Reading a nanobody interface with NusB

The target is the transcription antitermination protein NusB from Planctomycetota: MKSIYRARRLTLQAMFCLDAQGNRVWNLIEEFISDSGESPEVISAARKFTREAFDNRAECDAILTRHAKHWDLNRLAMVDRNILRLAVQELRAGETPFKVIVTEAIKLAKEFSSAEAPRFINGILDAVAKEIRGETSKDDADNEIIDDLADTEDEIITDEED

The starting nanobody (VHH) is: QVQLQESGGGLVQAGGSLRLSCAASGTISNVLMSGWYRQAPGKQREWVAGIFDNGTIVYADFVKGRFTISRDNAKNTVFLQMNSLKPEDTAVYYCNRQDYNAPRAGNPWGKGTQVTVSS

Predicted starting complex, target first:
């Protein structure tokens, strides 16, 4: 399992707990991340991701809601909602390439959510990325290459036994 | 559907100990965390201790050094050993699980087990 995925995995788990139980569980989240057994670099990244995504969740939710034509953010499975919040915050921060953000979100969805979630999340993140950057991920707006890459399975998500 | 049943509560004097059990019926799969929570009258439910799928154990600050969470995966049971009990620990204690594929609101809460600590 690669370190970039491990940090996001910890972050999703922390954000899930915060979403389910509110801000009063910050001690739990800090202890969970610190005691995860991950490297200091993964722990540091997970703390940063968690703080940024949680602090900016209202802005991320506003962006997501603008793209919610046939779904409602408040009716999503909590795991899907928090995958989207993390990915949208990473898109807003502009520090990680779009393709990496979407690939990691798809990996999270494959590990933690329903069989339908990866395609759903991919479609939403493609639309959100266009809004944030003011253009498509490609110069030609009619091409959605990321959807094809997400389904090809050329990349090994982890070295897990399954 | 998983059902959770808490037991082991009771009346104890300050400084005493109790051991709570949370038995789950059904097959365990995709569990993120098993946890203990408590709710005193007129207060919101608060987290006490948690044990995650990777074995990580965390405690709320107000119980550190006094409470110990553990689990027996073969018996589908989570325990909370409570030592050095204080009157402030008086509450109904609940267990719950956070499953990765749980519905929006999480798993339903059980009836809990009453812990009463007299001074």
């Amino acid at each position: 399992m690669k370190s970039i995925y491990r940090a996001r995995r910890l972050t999703l788990q922390a954000m899930f707990c915060l979403d389910a139980q509110g801000n009063r569980v910050w001690n739990l989240i800090e202890e969970f991340i610190s005691d995860s057994g991950e490297s200091p670099e993964v722990i540091s990244a997970a703390r940063k991701f968690t703080r940024e995504a949680f602090d900016n969740r209202a802005e991320c939710d506003a962006i997501l809601t603008r793209h919610a034509k046939h779904w409602d953010l408040n009716r999503l499975a909590m795991v899907d909602r928090n995958i989207l919040r993390l990915a949208v915050q990473e898109l807003r921060a502009g520090e990680t390439p779009f393709k990496v953000i979407v690939t990691e979100a798809i990996k999270l969805a494959k590990e933690f959510s329903s069989a339908e979630a990866p395609r759903f999340i991919n479609g939403i993140l493609d639309a959100v990325a266009k809004e944030i950057r003011g253009e498509t991920s490609k110069d030609d707006a009619d091409n959605e290459i990321i959807d094809d890459l997400a389904d090809t399975e050329d990349e090994i998500i982890t070295d897990e036994e399954d | 559907q998983v059902q959770l049943q808490e037991s082991g509560g009771g009346l104890v004097q300050a400084g005493g100990s109790l051991r709570l059990s949370c038995a789950a019926s059904g097959t365990i799969s995709n569990v993120l965390m098993s946890g203990w929570y408590r709710q005193a009258p007129g207060k919101q439910r608060e987290w006490v201790a948690g044990i995650f799928d990777n074995g990580t154990i965390v405690y709320a600050d107000f119980v550190k050094g006094r409470f110990t969470i553990s689990r027996d995966n073969a018996k589908n049971t989570v325990f909370l050993q409570m030592n050095s009990l204080k009157p402030e620990d008086t509450a109904v204690y609940y267990c719950n699980r956070q499953d990765y594929n749980a519905p929006r609101a999480g798993n339903p809460w059980g009836k809990g087990t009453q812990v009463t600590v007299s001074s």

The site on NusB takes in helical residues from Gln13 to Asp35 and from Asn74 to Arg81, short loops within those stretches, and Phe112. Numbering runs sequentially along each chain and follows no antibody scheme. All structures and outcomes here are computed, and none has been checked by experiment. Every substitution is in the nanobody, and each variant is built on and compared with the reference, the best design so far.

1. Thr56 in CDR2 touches the target's Phe32 and hydrogen-bonds to its Asp35 backbone. In CDR3, Tyr100 hydrogen-bonds to target Gln13 and meets Phe112, while Arg104 contacts target Asn74 and Arg75. What follows from Thr56 to Lys, Tyr100 to Phe and Arg104 to Pro together? Result: The variant ranks worse, and its placement is uncertain. All three side chains change their hydrogen-bonding capacity, so none can be singled out.

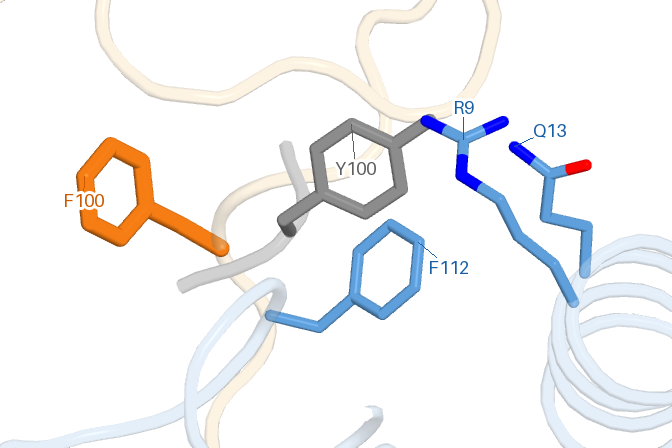
Tyr100 to Phe, overlaid on the reference pose near target Arg9, Gln13 and Phe112, with the old side chain gray, the new one orange and target residues blue. Throughout, dashed lines are the polar contacts of just the one model drawn; the text goes by what most predictions agree on, which may be fewer bonds.

2. Tyr100 offers a hydroxyl to target Gln13 and a ring to Phe112. How does Tyr100 to Leu fare alone? Result: Computed binding goes down, with no reliable docking. Leucine is hydrophobic but lacks both the ring and the hydroxyl, and either may matter.

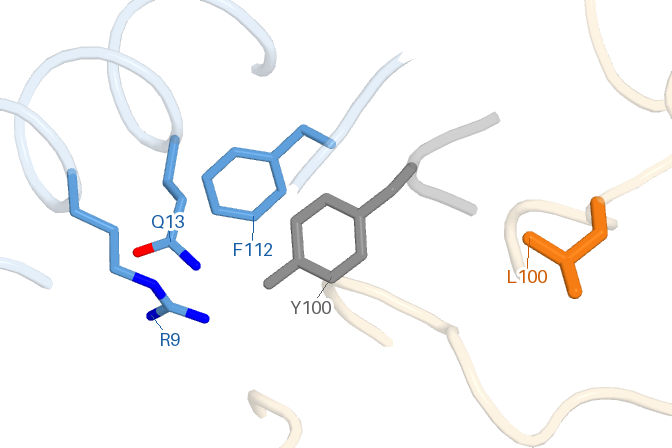
Tyr100 to Leu, overlaid on the reference pose near target Arg9, Gln13 and Phe112.

3. Thr56 combines packing against target Phe32 and Asp35 with a hydrogen bond to the latter's backbone. What does Thr56 to Ile do? Result: It is predicted to be neutral, and the reference stays. The pose shifts, and Ile56 touches target Phe32, Asp35 and Ser36. Extra packing may offset the lost hydrogen bond.

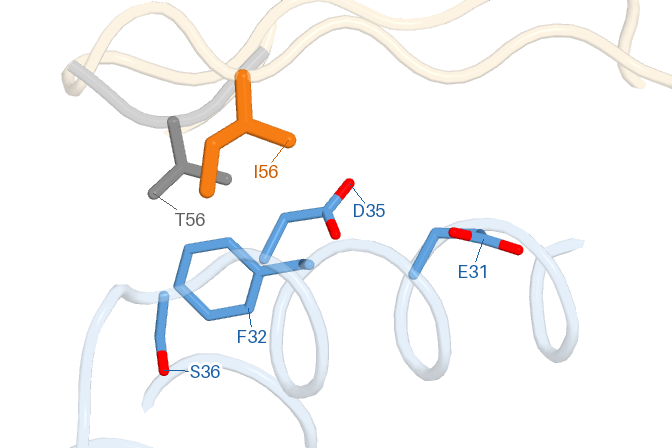
Thr56 to Ile, with target Glu31, Phe32, Asp35 and Ser36.

4. Phe52 in CDR2 rests on a hydrophobic patch of target Cys17, Leu28 and Phe32. What is the effect of Phe52 to Leu? Result: The variant is inferior by the score and cannot be placed with confidence. A smaller aliphatic side chain probably covers the patch less well than a flat ring.

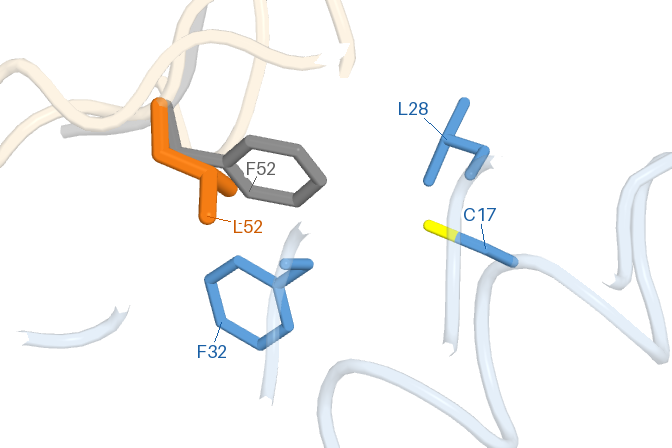
Phe52 to Leu, overlaid on the reference pose near target Cys17, Leu28 and Phe32.

5. Leu32 in CDR1 lies against target Gln13 and Phe16. How does Leu32 to Tyr compare? Result: It is expected to be a weaker binder, with an unsettled pose. Tyrosine may be too bulky here, since the nanobody's Tyr100 also reaches Gln13.

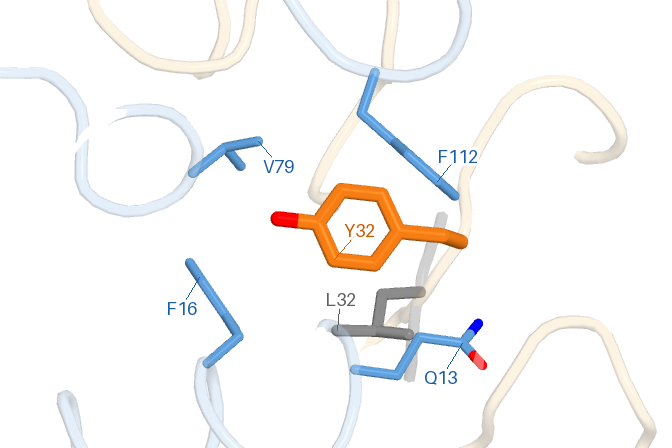
Leu32 to Tyr, with target Gln13, Phe16, Val79 and Phe112.

6. Tyr100 makes a polar contact with target Gln13 and a nonpolar one with Phe112. What happens with Tyr100 to Gln? Result: The substitution is predicted to be deleterious, and no dependable pose emerges. An amide can form hydrogen bonds, but apparently that does not replace tyrosine's reach and aromatic surface.

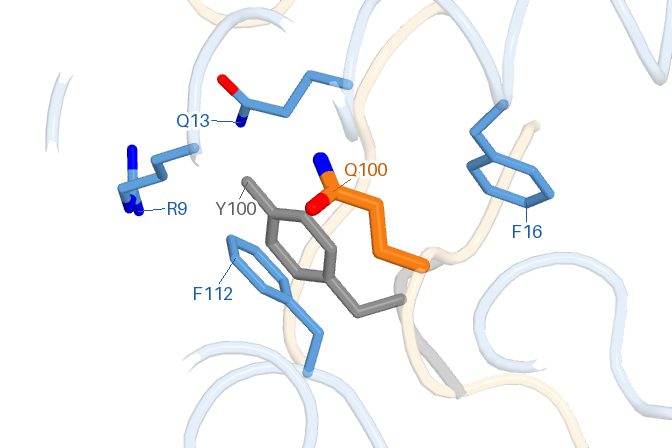
Tyr100 to Gln, with target Arg9, Gln13, Phe16 and Phe112.

7. Against the same target residues, Gln13 and Phe112, how does Tyr100 to Trp perform? Result: It ranks worse, again without a trustworthy pose. Tryptophan is aromatic and can donate a hydrogen bond, but it is wider and its donor sits elsewhere. The site seems to favor tyrosine's particular geometry.

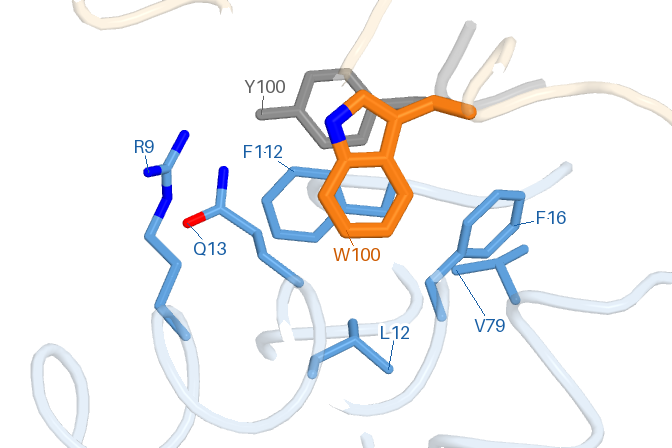
Tyr100 to Trp, with target Arg9, Leu12, Gln13, Phe16, Val79 and Phe112.

8. Phe52 spans target Cys17, Leu28 and Phe32. What does the beta-branched substitution Phe52 to Ile bring? Result: Computed binding falls, and the docking is doubtful. Together with the leucine variant, this suggests that the patch needs a ring's size or shape as well as hydrophobicity.

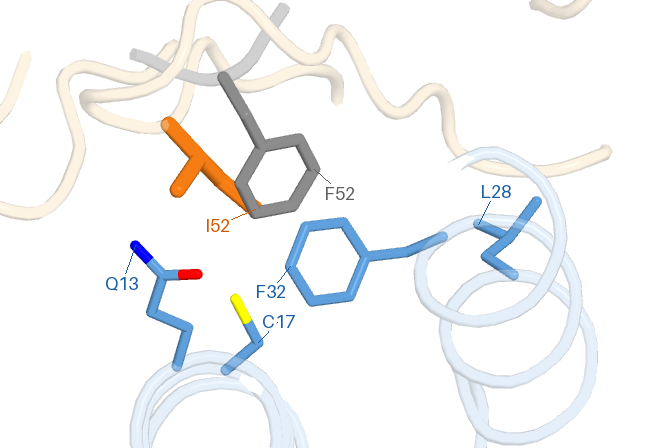
Phe52 to Ile, with target Gln13, Cys17, Leu28 and Phe32.

9. Asn107 in CDR3 has no lasting contact with NusB. What comes of Asn107 to Gln? Result: The variant is superior by the score and becomes the reference. Gln107 has no persistent partner either, but the pose shifts. The nanobody's Asn96 now hydrogen-bonds to target Gln21 and its Gln98 touches target Cys17, although its Asp61 nears the like-charged target Glu31. The benefit appears to be indirect.

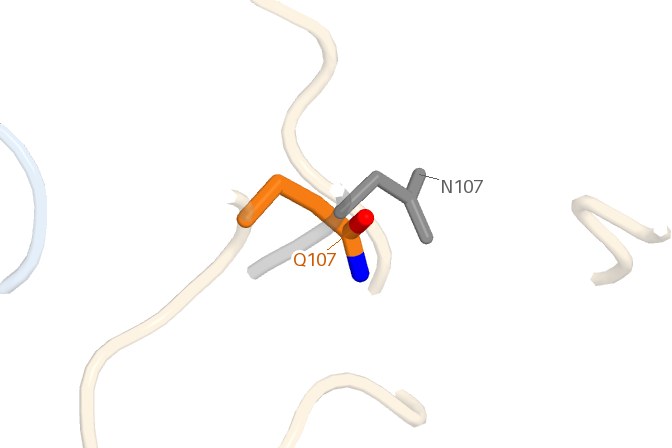
Asn107 to Gln, with no target residue close enough to be drawn.

10. Leu32 now touches target Gln13, Phe16 and Cys17. In CDR3, Asn101 grazes target Phe112 and Arg104 leans on target Arg75. What do Leu32 to Ala, Asn101 to Gly and Arg104 to Pro do together? Result: The variant is expected to be a stronger binder, and all three are carried forward. Ala32 keeps target Phe16, Gly101 brushes target Ala77, and Pro104 meets target Met78. The nanobody's Tyr100 and Ala102 gain backbone-to-backbone hydrogen bonds with target Val79 and Met78, respectively. Glycine's freedom and proline's constraint may reshape CDR3 for this pairing, but no substitution is tested alone.

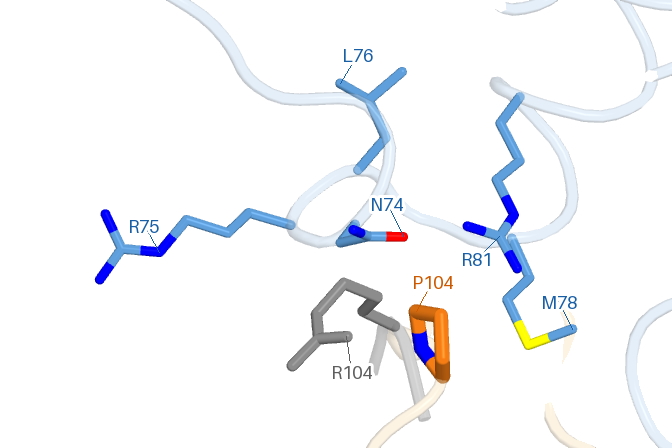
Arg104 to Pro, with target Asn74, Arg75, Leu76, Met78 and Arg81.

11. Ala102 in CDR3 pairs its backbone with that of target Met78. What is the effect of Ala102 to Gly? Result: This is predicted to be deleterious. Gly102 only skims target Ala77 and Met78, the hydrogen bond disappears, and the nanobody's Pro103 leaves target Arg75. A second consecutive glycine probably makes the loop too flexible.

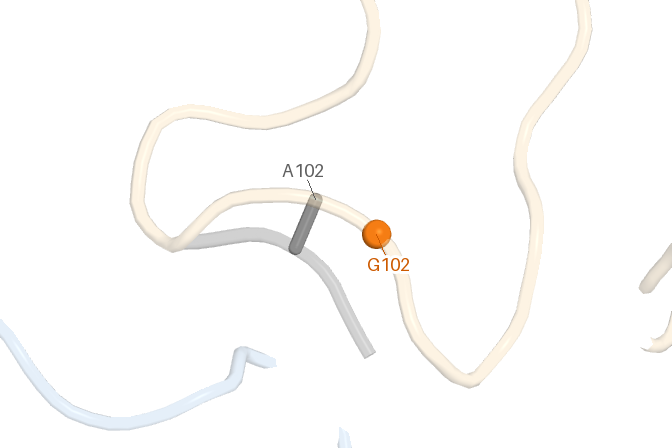
Ala102 to Gly, with no target residue near enough to be drawn.

12. Asp53 in CDR2 hydrogen-bonds to target Gln13, while Pro103 and Pro104 sit against target Arg75 and Met78, respectively. How do Asp53 to Gly, Pro103 to Val and Pro104 to Ser fare together? Result: The combination ranks worse. Gly53 loses its partner, Val103 keeps Arg75, and Ser104 hardly reaches Met78. The nanobody's Gln107 and Trp109 also come away from target Met78 and Gln21. Removing the prolines may loosen CDR3, though the individual effects cannot be separated.

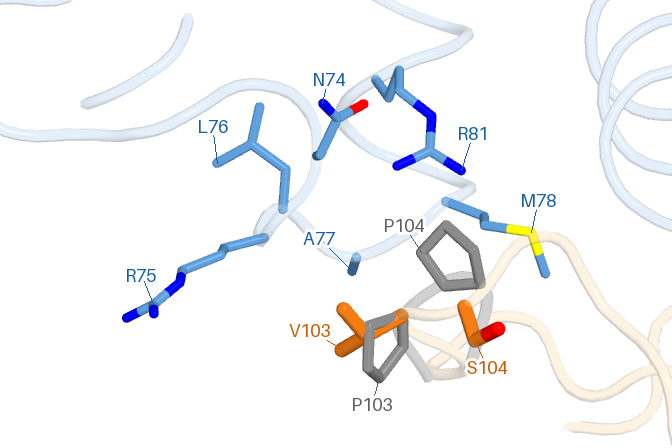
Pro103 to Val and Pro104 to Ser, with target Asn74, Arg75, Leu76, Ala77, Met78 and Arg81.

13. Gln98 in CDR3 lies over target Phe16 and Ala20. What does Gln98 to Leu do? Result: Computed binding goes up, making this the new reference. Leu98 covers Phe16, Cys17 and Ala20, and the nanobody's Met33 and Tyr37 gain contacts with target Cys17 and Arg24, respectively. Leucine likely suits this nonpolar surface better than an amide with no hydrogen-bond partner on the target.

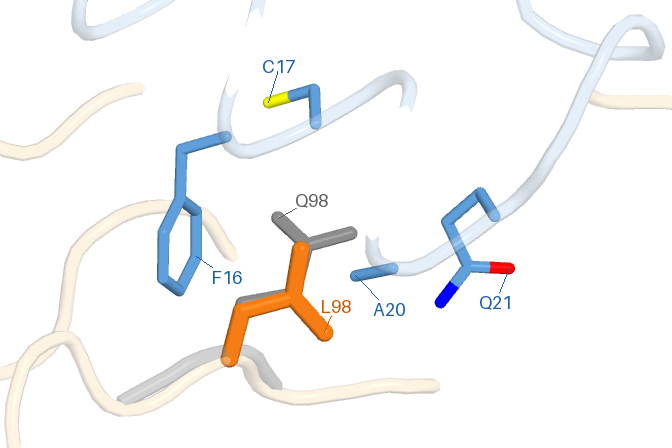
Gln98 to Leu, with target Phe16, Cys17, Ala20 and Gln21.

14. Val58 in CDR2 touches target Leu28, Glu31 and Phe32. How does Val58 to Phe compare? Result: It is inferior by the score. Phe58 meets the same residues, but the nanobody's Tyr37, Trp47 and Phe52 lose target Val25, Asn27 and Leu28, respectively. The larger ring may displace these neighbors, at a cost that a new hydrogen bond from Tyr37 to target Gln21 does not repay.

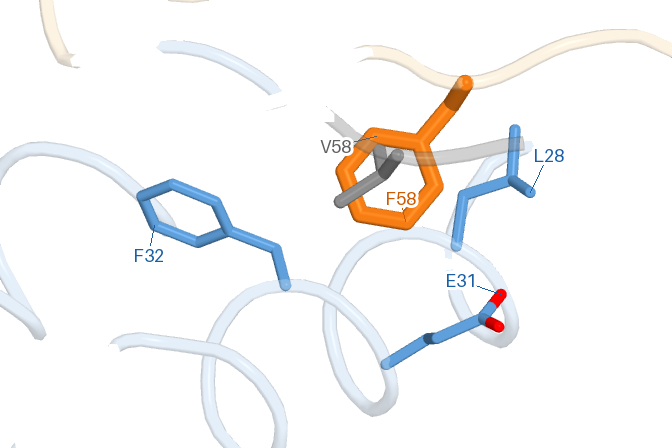
Val58 to Phe, with target Leu28, Glu31 and Phe32.

15. Asp53 hydrogen-bonds to target Gln13. What happens with Asp53 to Val alone? Result: Computed binding is essentially unchanged, so the reference keeps aspartate. Val53 makes no sustained contact, and the nanobody's Met33 and Val58 lose target Cys17 and Phe32. The hydrogen bond seems dispensable, which suggests that its loss alone does not explain variant 12.

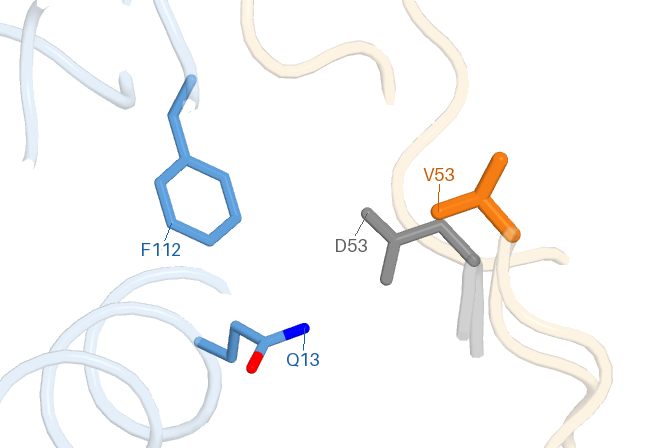
Asp53 to Val, with target Gln13 and Phe112.

16. In the current reference, Gln107 rests against target Met78. What follows from the reversion Gln107 to Asn? Result: A weaker binder is expected. Asn107 falls short of the target, and the nanobody's Pro103 loses target Arg75 while Pro104 gains target Arg81. Glutamine's extra methylene may help it reach Met78 and position the loop.

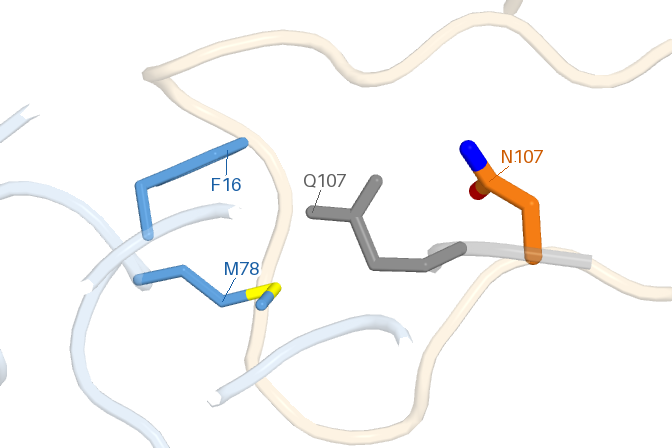
Gln107 to Asn, with target Phe16 and Met78.

17. Gln107's partner, target Met78, is hydrophobic. How does Gln107 to Val fare? Result: The variant ranks worse. Val107 still touches Met78, yet the two prolines change contacts just as they do with asparagine. Touching Met78 is therefore not enough, and glutamine's length may matter for the shape of CDR3.

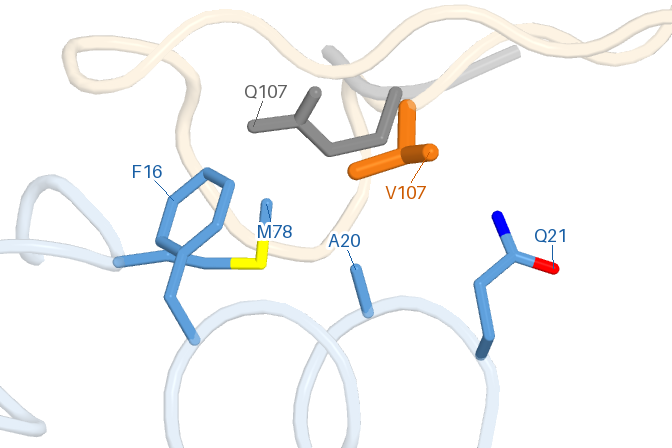
Gln107 to Val, with target Phe16, Ala20, Gln21 and Met78.

The best design overall is variant 13, which carries Leu32 to Ala, Gln98 to Leu, Asn101 to Gly, Arg104 to Pro and Asn107 to Gln. It ranks far better than the start, and its interface is predicted with confidence. Its sequence is: QVQLQESGGGLVQAGGSLRLSCAASGTISNVAMSGWYRQAPGKQREWVAGIFDNGTIVYADFVKGRFTISRDNAKNTVFLQMNSLKPEDTAVYYCNRLDYGAPPAGQPWGKGTQVTVSS

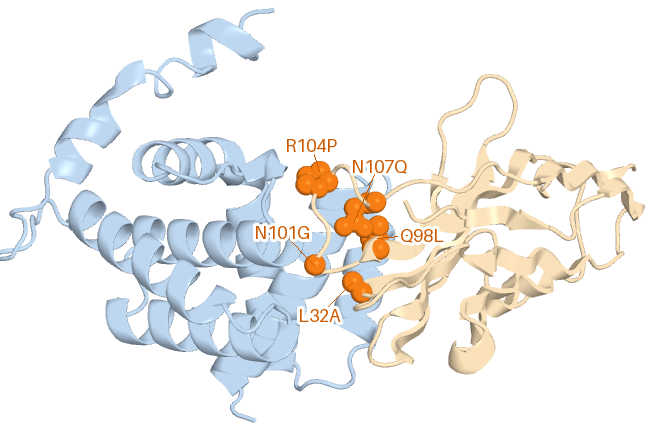
The final complex, with the target pale blue, the nanobody pale orange and side chains that differ from the start as orange spheres.

The predictions favor a binder that covers NusB's hydrophobic helical surface with closely fitted side chains. That means phenylalanine at nanobody position 52 against target Cys17, Leu28 and Phe32, leucine at 98 over target Phe16, Cys17 and Ala20, and compact residues at 32 and 58. Position 100 prefers tyrosine, which hydrogen-bonds to target Gln13 and touches Phe16, Val79 and Phe112. The framework's Tyr37, Trp47 and Trp109 extend the interface across target Gln21 to Leu28, and its Lys64 forms a salt bridge with target Glu31, though none of these is varied.

The predictions also favor a CDR3 that pairs its backbone with target Met78 and Val79, with alanine at 102, glutamine at 107 and, less certainly, glycine at 101 and prolines at 103 and 104. Valine at 53 and isoleucine at 56 appear tolerated. The changes to avoid are large rings at 32 or 58, aliphatic replacements for Phe52, exchanging Tyr100, glycine at 102 and shorter side chains at 107.